User: One tryptophan stands out on the binding face of this target, a VASt domain-containing protein from commelinids. What does my 86-residue helical minibinder put against it?
Target sequence: MIFQNTFPGTPENFFTVILGDDAMFFQQYRNTRKDTDLKLSKWHVSDEYGGNVREVTFRSLCHSPLCPPDTAVTELQHASFSNDKRNLIYETKQQAHDVPFGSYFEIHCRWSLRTTSSSTCQVDVKIGKFNSYQVFL
Starting binder: DSSSISRFFFALFAFVMAVTRLLRYSAFLGEDEEEEEERVEELASAASSFLKDGDISSLLSYLSFVFSFVDDDDGSTFTLSLEEEQ

Advisor: That tryptophan is the target's W111, on a strand, and the binder covers it with L12, F13 and V16, all on its first helix. Around W111 the target is mostly greasy, with F3, F7, F25 and F26 close by, while charged and polar groups such as R33, H63 and K129 also line the site. These binding calls come from predicted structures; nothing here has been measured. I'll call the best design so far the baseline.

User: What does A14I/Q86N do to binding? Position 14 is on helix 1, and 86 is the loose C-terminal end.

Advisor: It is predicted to strengthen binding, so both changes carry forward. The direct contacts hardly explain it: A14 only grazes the target's Y29, I14 does the same, and residue 86 has no steady contact either way. Elsewhere, the binder's I5 picks up the target's G9 and N13, and F9 reaches W111. Perhaps the bulkier I14 settles the helix slightly differently, but that is a guess.

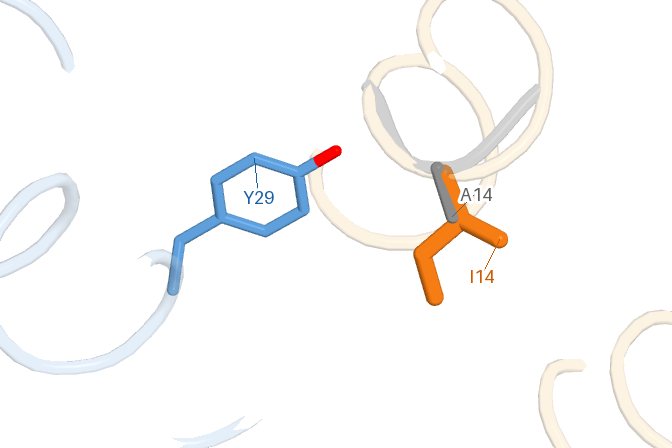
A14I in close-up, with the old side chain in gray, the new one in orange and the target's Y29 in blue. Each close-up shows one of several predicted models, with close polar atoms joined by dashes; the text counts only contacts that most of the models share.

User: Which better describes L12V/L51Y: a stronger binder than the baseline, or a weaker one? L12 is on helix 1 and L51 on helix 2.

Advisor: A weaker one, by prediction, so the baseline stands. L12 touches the target's F3, F7 and W111; V12 keeps F3 and W111 but loses F7, probably because valine is shorter. Y51 still rests on F3, as L51 does. With two changes made together, the blame can't be assigned.

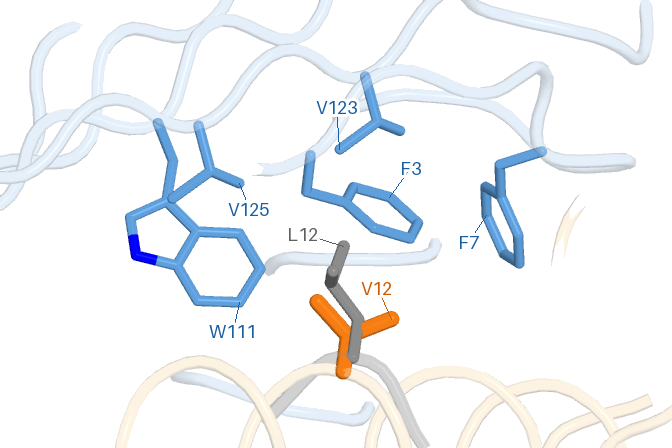
L12V in close-up, with the target's F3, F7, W111, V123 and V125.

User: Would F9M/F10I/E36N/L80V strengthen how the binder grips the target? The first two are on helix 1, E36 is on helix 2 and L80 on helix 4.

Advisor: No, the grip is predicted to weaken, and none of the four is kept. F9 reaches a broad greasy patch on the target: F7, F14, I18, W111, L113 and V123. M9 keeps only F14 from that set and turns to G9 and N13. I10 keeps F25 but swaps Y29 for I18, N36 gives up E36's salt bridge with the target's K129, and V80 loses T32. The whole pose shifts too, so the likeliest reading is a combined loss of greasy contact and charge pairing.

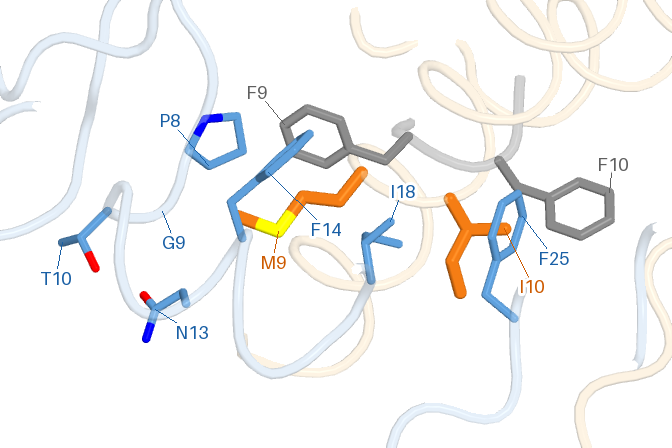
F9M and F10I in close-up, with the target's P8, G9, T10, N13, F14, I18 and F25.

User: Can the R21A/E36K mutant out-bind the baseline?

Advisor: No, it is predicted to fall far short. E36 forms a salt bridge with the target's K129; K36 puts a second positive charge beside it, and repulsion there is a plausible cause. R21 on helix 1 only brushes the target's H63, and A21 loses even that. The two changes aren't separated, and both are dropped.

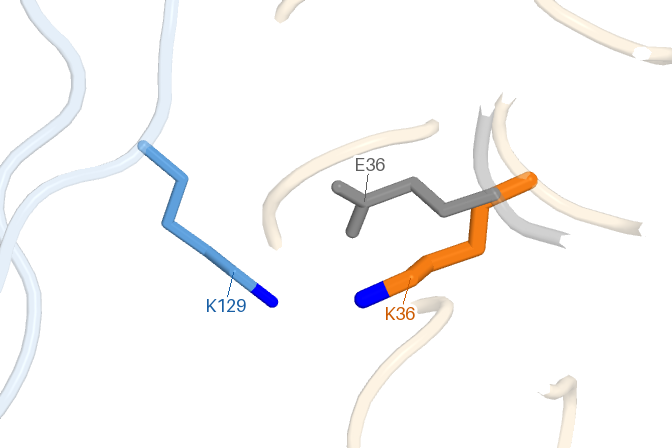
E36K in close-up, with the target's K129.

User: Tell me whether S4I/F13L/L23Y leaves the binder holding the target better or worse than the baseline. All three are on helix 1.

Advisor: Worse, the model predicts, so the baseline is unchanged. F13 sits among the target's F14, I18, F25, F26, Y29 and W111, and its backbone hydrogen-bonds to Y29. L13 keeps only F25, F26 and W111, and that backbone bond goes. Losing the aromatic ring may be part of the cost. Y23 keeps L23's contacts with I107, I127 and K129 and adds G128, while I4 loses S4's faint touch on P8.

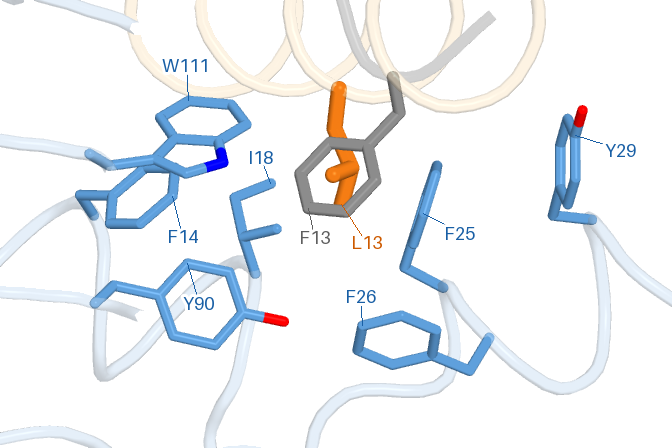
F13L in close-up, with the target's F14, I18, F25, F26, Y29, Y90 and W111.

User: What does M17I/F28Y/E36G/V40F do to binding?

Advisor: It is predicted to weaken binding badly, and nothing carries over. The model settles on no trustworthy pose, so the new contacts can't be read. In the baseline, M17 on helix 1 meets the target's Y29 and R33, F28 at the far end of that helix meets L66, C67 and P100, E36 pairs with K129, and V40 on helix 2 lightly touches I2. Glycine has no side chain to pair with K129, which may contribute, but four changes at once leave the cause open.

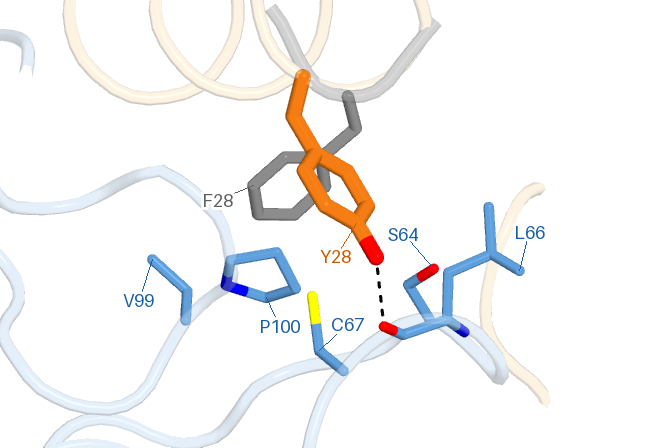
F28Y in close-up, with the target's S64, L66, C67, V99 and P100.

User: Which better describes L51R/E83Q: a stronger binder than the baseline, or a weaker one?

Advisor: A much weaker one, by prediction, and the baseline stays. L51 lies on the target's F3, while R51 has no steady contact with the target at all. A charged arginine is a poor match for a greasy phenylalanine, which probably matters here. Position 83, on helix 4, touches nothing before or after, so suspicion falls mainly on L51R.

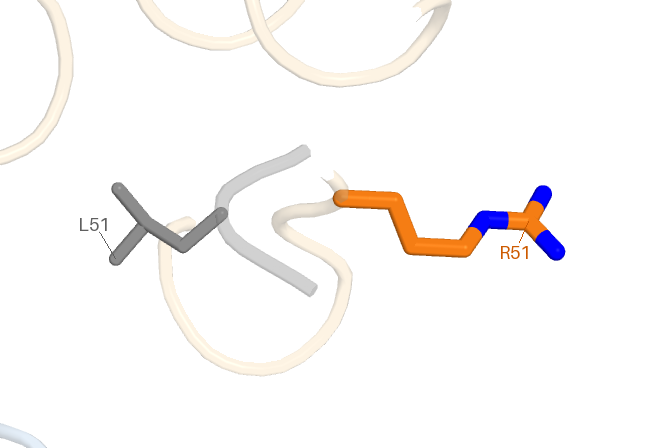
L51R in close-up, with the old binder laid onto the new pose and no target residue close enough to be drawn.

User: Would F9Y/F28L/F78Y/E83L strengthen the grip? That is two changes on helix 1 and two on helix 4.

Advisor: Yes, it is predicted to strengthen binding, and all four changes join the baseline. Y9 keeps the target's F7, F14, I18, W111 and V123, losing only L113. L28 keeps C67 and P100 but gives up L66. On helix 4, where neither old residue has a steady contact, Y78 now meets S64 and P65, and L83 meets T32. Those added contacts are a reasonable explanation, though no single change can claim the gain.

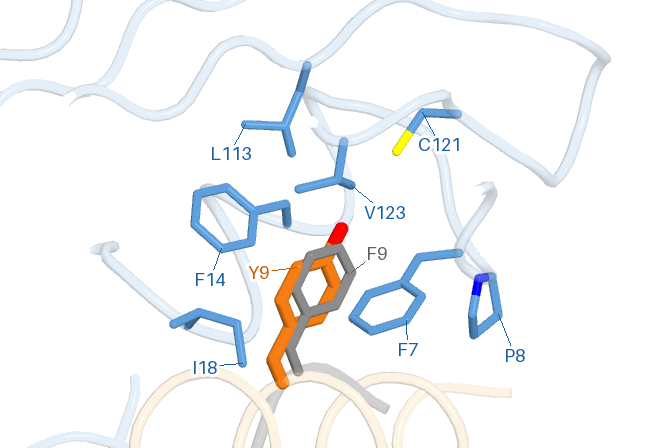
F9Y in close-up, with the target's F7, P8, F14, I18, L113, C121 and V123.

User: Can F8Y/L23I, both on helix 1, out-bind the new baseline?

Advisor: No, the prediction is a tie, so neither change is adopted. Y8 touches the target's F7 and P8 just as F8 does, and I23 keeps L23's I107, I127 and K129. The swaps are close in size and the contacts don't change, which fits the result.

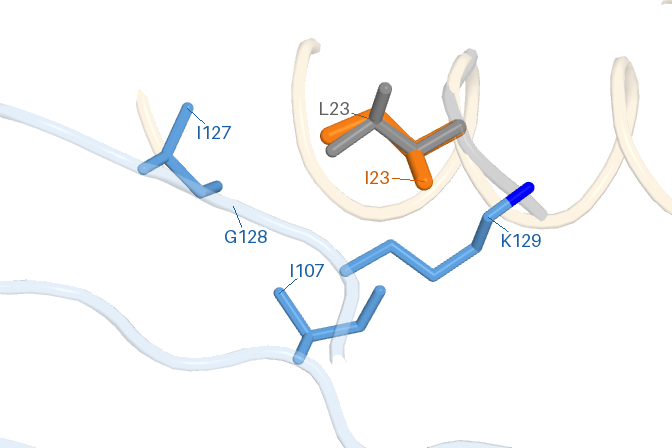
L23I in close-up, with the target's I107, I127, G128 and K129.

User: Tell me whether F10L/L82I leaves the binder better or worse off than the baseline.

Advisor: Neither; predicted binding looks about equal, and the baseline is kept. L10 holds on to the target's F25 and Y29 and loses only T32. L82, on helix 4, merely grazes T32 and R33, and I82 has no steady contact. Position 10 apparently doesn't need an aromatic ring.

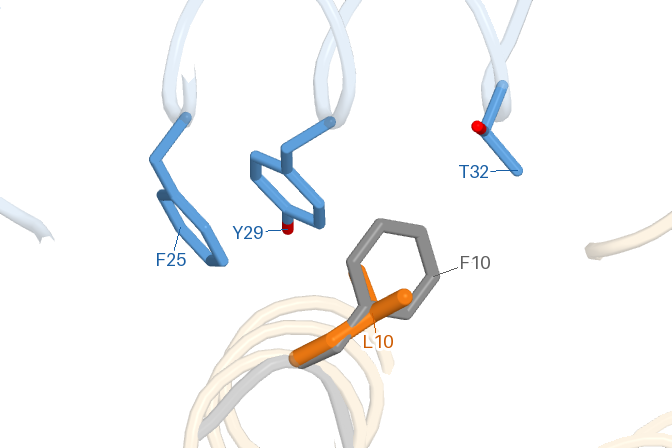
F10L in close-up, with the target's F25, Y29 and T32.

User: What does F10Y/V16A/Y78W do to binding?

Advisor: It is predicted to weaken binding, so all three are dropped. The pose shifts: Y10 keeps the target's F25 but trades Y29 and T32 for V17 and I18. A16 still touches W111, though with less side chain than V16, and W78 leaves S64 and P65 for R33. Y9 gains a hydrogen bond to the backbone of the target's P8, yet the mutant still ranks lower. The contacts don't single out a culprit.

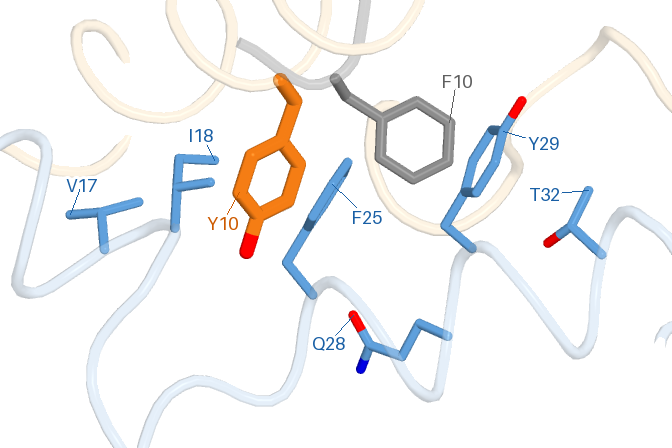
F10Y in close-up, with the target's V17, I18, F25, Q28, Y29 and T32.

User: Which better describes F13I/V19F: a stronger binder than the baseline, or a weaker one?

Advisor: A far weaker one, by prediction, and the baseline holds. I13 keeps the target's I18, F25 and W111 but loses F26 and Y29, along with the backbone hydrogen bond to Y29. As with F13L, a smaller side chain without a ring likely fills this pocket less well. F19 still touches I2 and I127, as V19 does, though its effect isn't isolated.

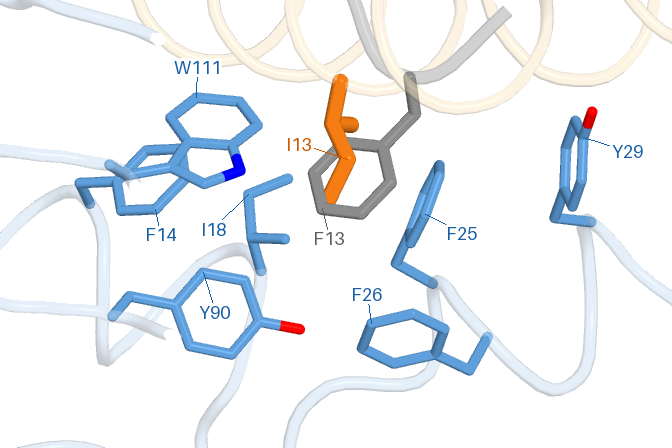
F13I in close-up, with the target's F14, I18, F25, F26, Y29, Y90 and W111.

User: Would F8L/V16W strengthen the grip?

Advisor: No, the grip is predicted to weaken greatly, and neither change is kept. No dependable pose emerges, so there are no new contacts to compare. In the baseline, F8 covers the target's F7 and P8, and V16 lies against W111. Tryptophan is far larger than valine and may crowd that spot, but F8L could also be at fault.

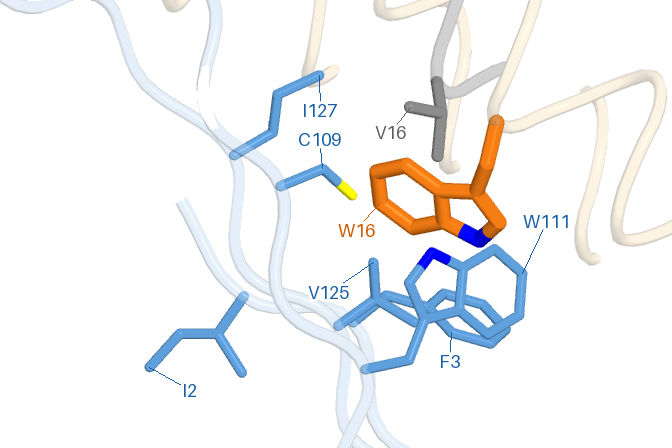
V16W in close-up, with the target's I2, F3, C109, W111, V125 and I127.

User: Can L12I/L51M out-bind the baseline? Both swaps look mild.

Advisor: No, it is predicted to fall far short, and the baseline remains. I12 keeps all of L12's contacts, the target's F3, F7 and W111, and M51 stays on F3. Some contacts are lost elsewhere, including I5 with V17 and Y9 with W111, but they don't account for so large a drop.

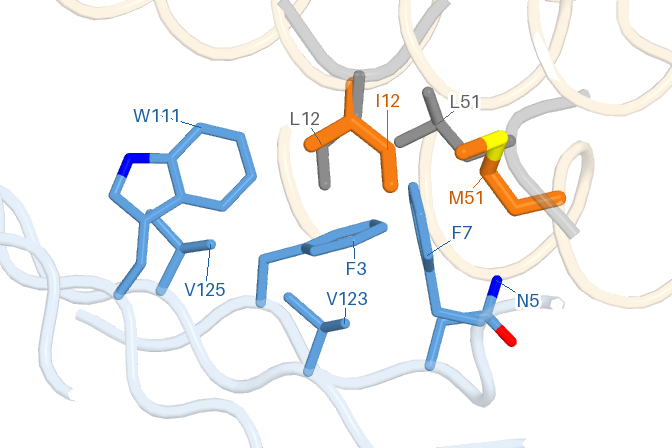
L12I and L51M in close-up, with the target's F3, N5, F7, W111, V123 and V125.

User: Tell me whether F13R/T20Q leaves the binder better or worse than the baseline.

Advisor: Much worse, by prediction, so both are dropped. R13 gains a salt bridge with the target's E75 and keeps I18, F25 and F26, but loses W111, Y29 and the backbone bond to Y29. Burying a charge among aromatic residues is probably costly, even with a partner. Q20, also on helix 1, moves from the target's I107 to I127, and its share is unknown.

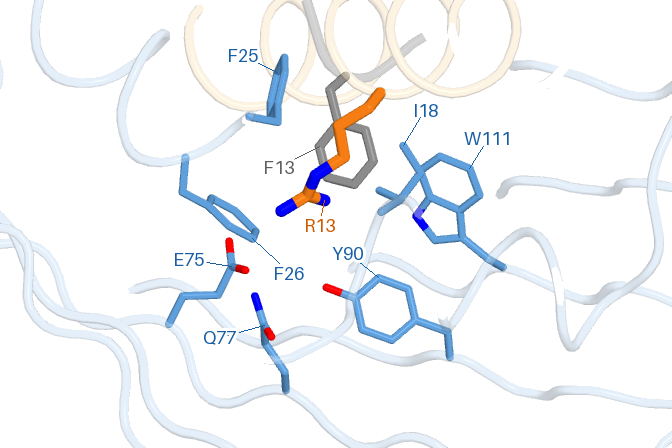
F13R in close-up, with the target's I18, F25, F26, E75, Q77, Y90 and W111.

User: What does I14A/L28F/Y78F/S81D do to binding? The first three restore starting residues.

Advisor: It is predicted to weaken binding severely, so the baseline keeps all four of its residues. A14 grazes Y29 just as I14 does. F28 regains the target's L66 but loses C67. F78 gives up S64 and P65 for a faint touch on T32, and D81, on helix 4, loses S81's contact with H63. Fewer contacts from helix 4 may explain part of the drop, but not which change matters most.

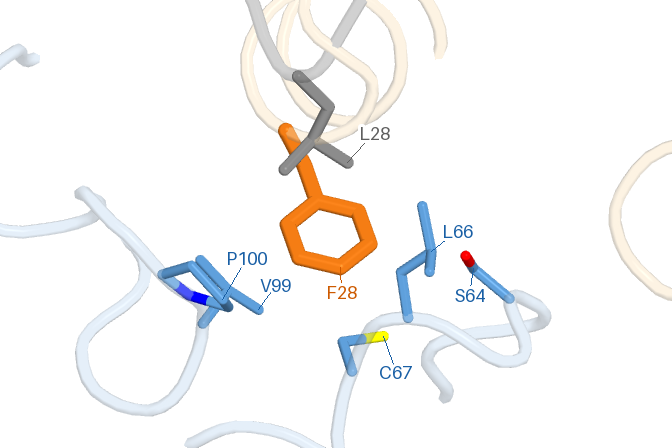
L28F in close-up, with the target's S64, L66, C67, V99 and P100.

User: Which better describes F10E/T77I/E84I: a stronger binder than the baseline, or a weaker one? The last two are on helix 4.

Advisor: A stronger one, by prediction, and all three changes carry forward. E10 keeps the target's F25 but loses Y29 and T32. I84 newly reaches F25, where E84 has no steady contact, and I77 grazes Y29 and R33. Greasy isoleucine suits F25 better than glutamate does, a likely contributor. The pose also shifts, bringing I14 onto F25 and giving Y9 a hydrogen bond to the backbone of P8, so the credit is shared.

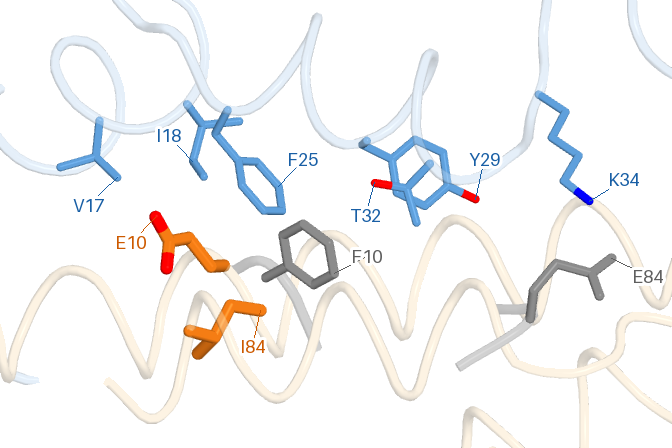
F10E and E84I in close-up, with the target's V17, I18, F25, Y29, T32 and K34.

User: Would S6K/A18D, both on helix 1, strengthen the grip?

Advisor: No, it is predicted to weaken the grip, and the baseline stays. D18 gains a hydrogen bond to the target's Y29 and a salt bridge with R33, while K6 stays on V17, as S6 does. Against that, F13 loses Y29, I5 loses G9, and R21 loses its hydrogen bond to the backbone of L61. The new polar contacts apparently don't repay those losses.

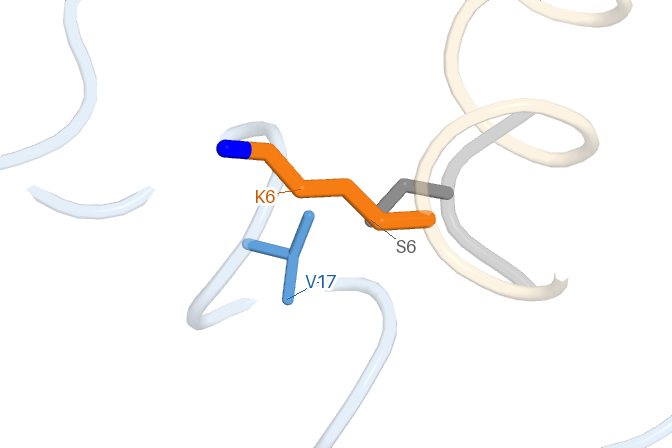
S6K in close-up, with the target's V17.

User: So which design comes out on top, and how does it compare with the start?

Advisor: The F10E/T77I/E84I mutant, which also carries A14I, Q86N, F9Y, F28L, F78Y and E83L. It is predicted to bind far better than the starting design, with a confident modelled interface.
Best design: DSSSISRFYEALFIFVMAVTRLLRYSALLGEDEEEEEERVEELASAASSFLKDGDISSLLSYLSFVFSFVDDDDGSIYTLSLLIEN

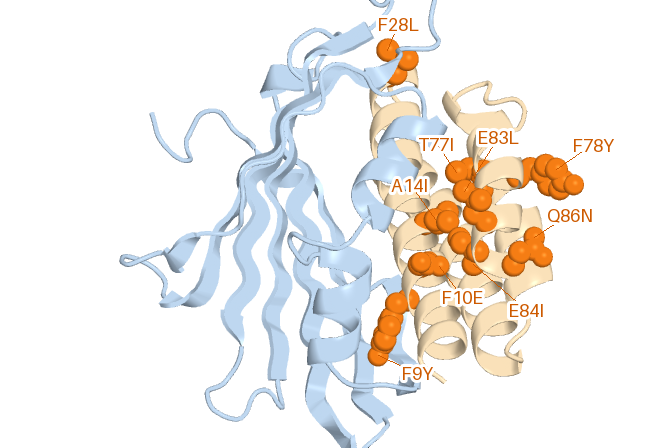
The whole final complex, with the target in pale blue, the binder in pale orange and the side chains that differ from the start as orange spheres.

User: What does this target want from a binder?

Advisor: The predictions favor a greasy first helix laid along the target's aromatic patch. Position 13 is the clearest case: phenylalanine sits among I18, F25, F26 and Y29, and leucine, isoleucine and arginine all appear in weaker mutants that lose Y29. Position 9 favors a large aromatic, phenylalanine or tyrosine, over methionine. Leucine at 12 and 51 covers F3 and F7, and valine at 16 meets W111. Every replacement tried at those three ranks lower, though always in company; L51R is the closest to a clean test.

Some positions are more forgiving. Tyrosine at 8 and isoleucine at 23 together change nothing notable, and position 10 accepts leucine, or glutamate within a winning set. Leucine at 28, against C67 and P100, also arrives in a winning set, while mutants with an aromatic there rank far lower. On helix 4, a greasy residue at 84 can reach F25.

Charge belongs at the rim. The predictions favor glutamate at 36 facing K129, and in the final model D71 and D73 pair with R33. What to avoid is a positive charge beside K129, a charge at 13 or 51, and trust in any single new bond: R13 and D18 each gain a salt bridge in mutants that still rank lower. Most changes were tested in groups, so these are leanings to test one at a time.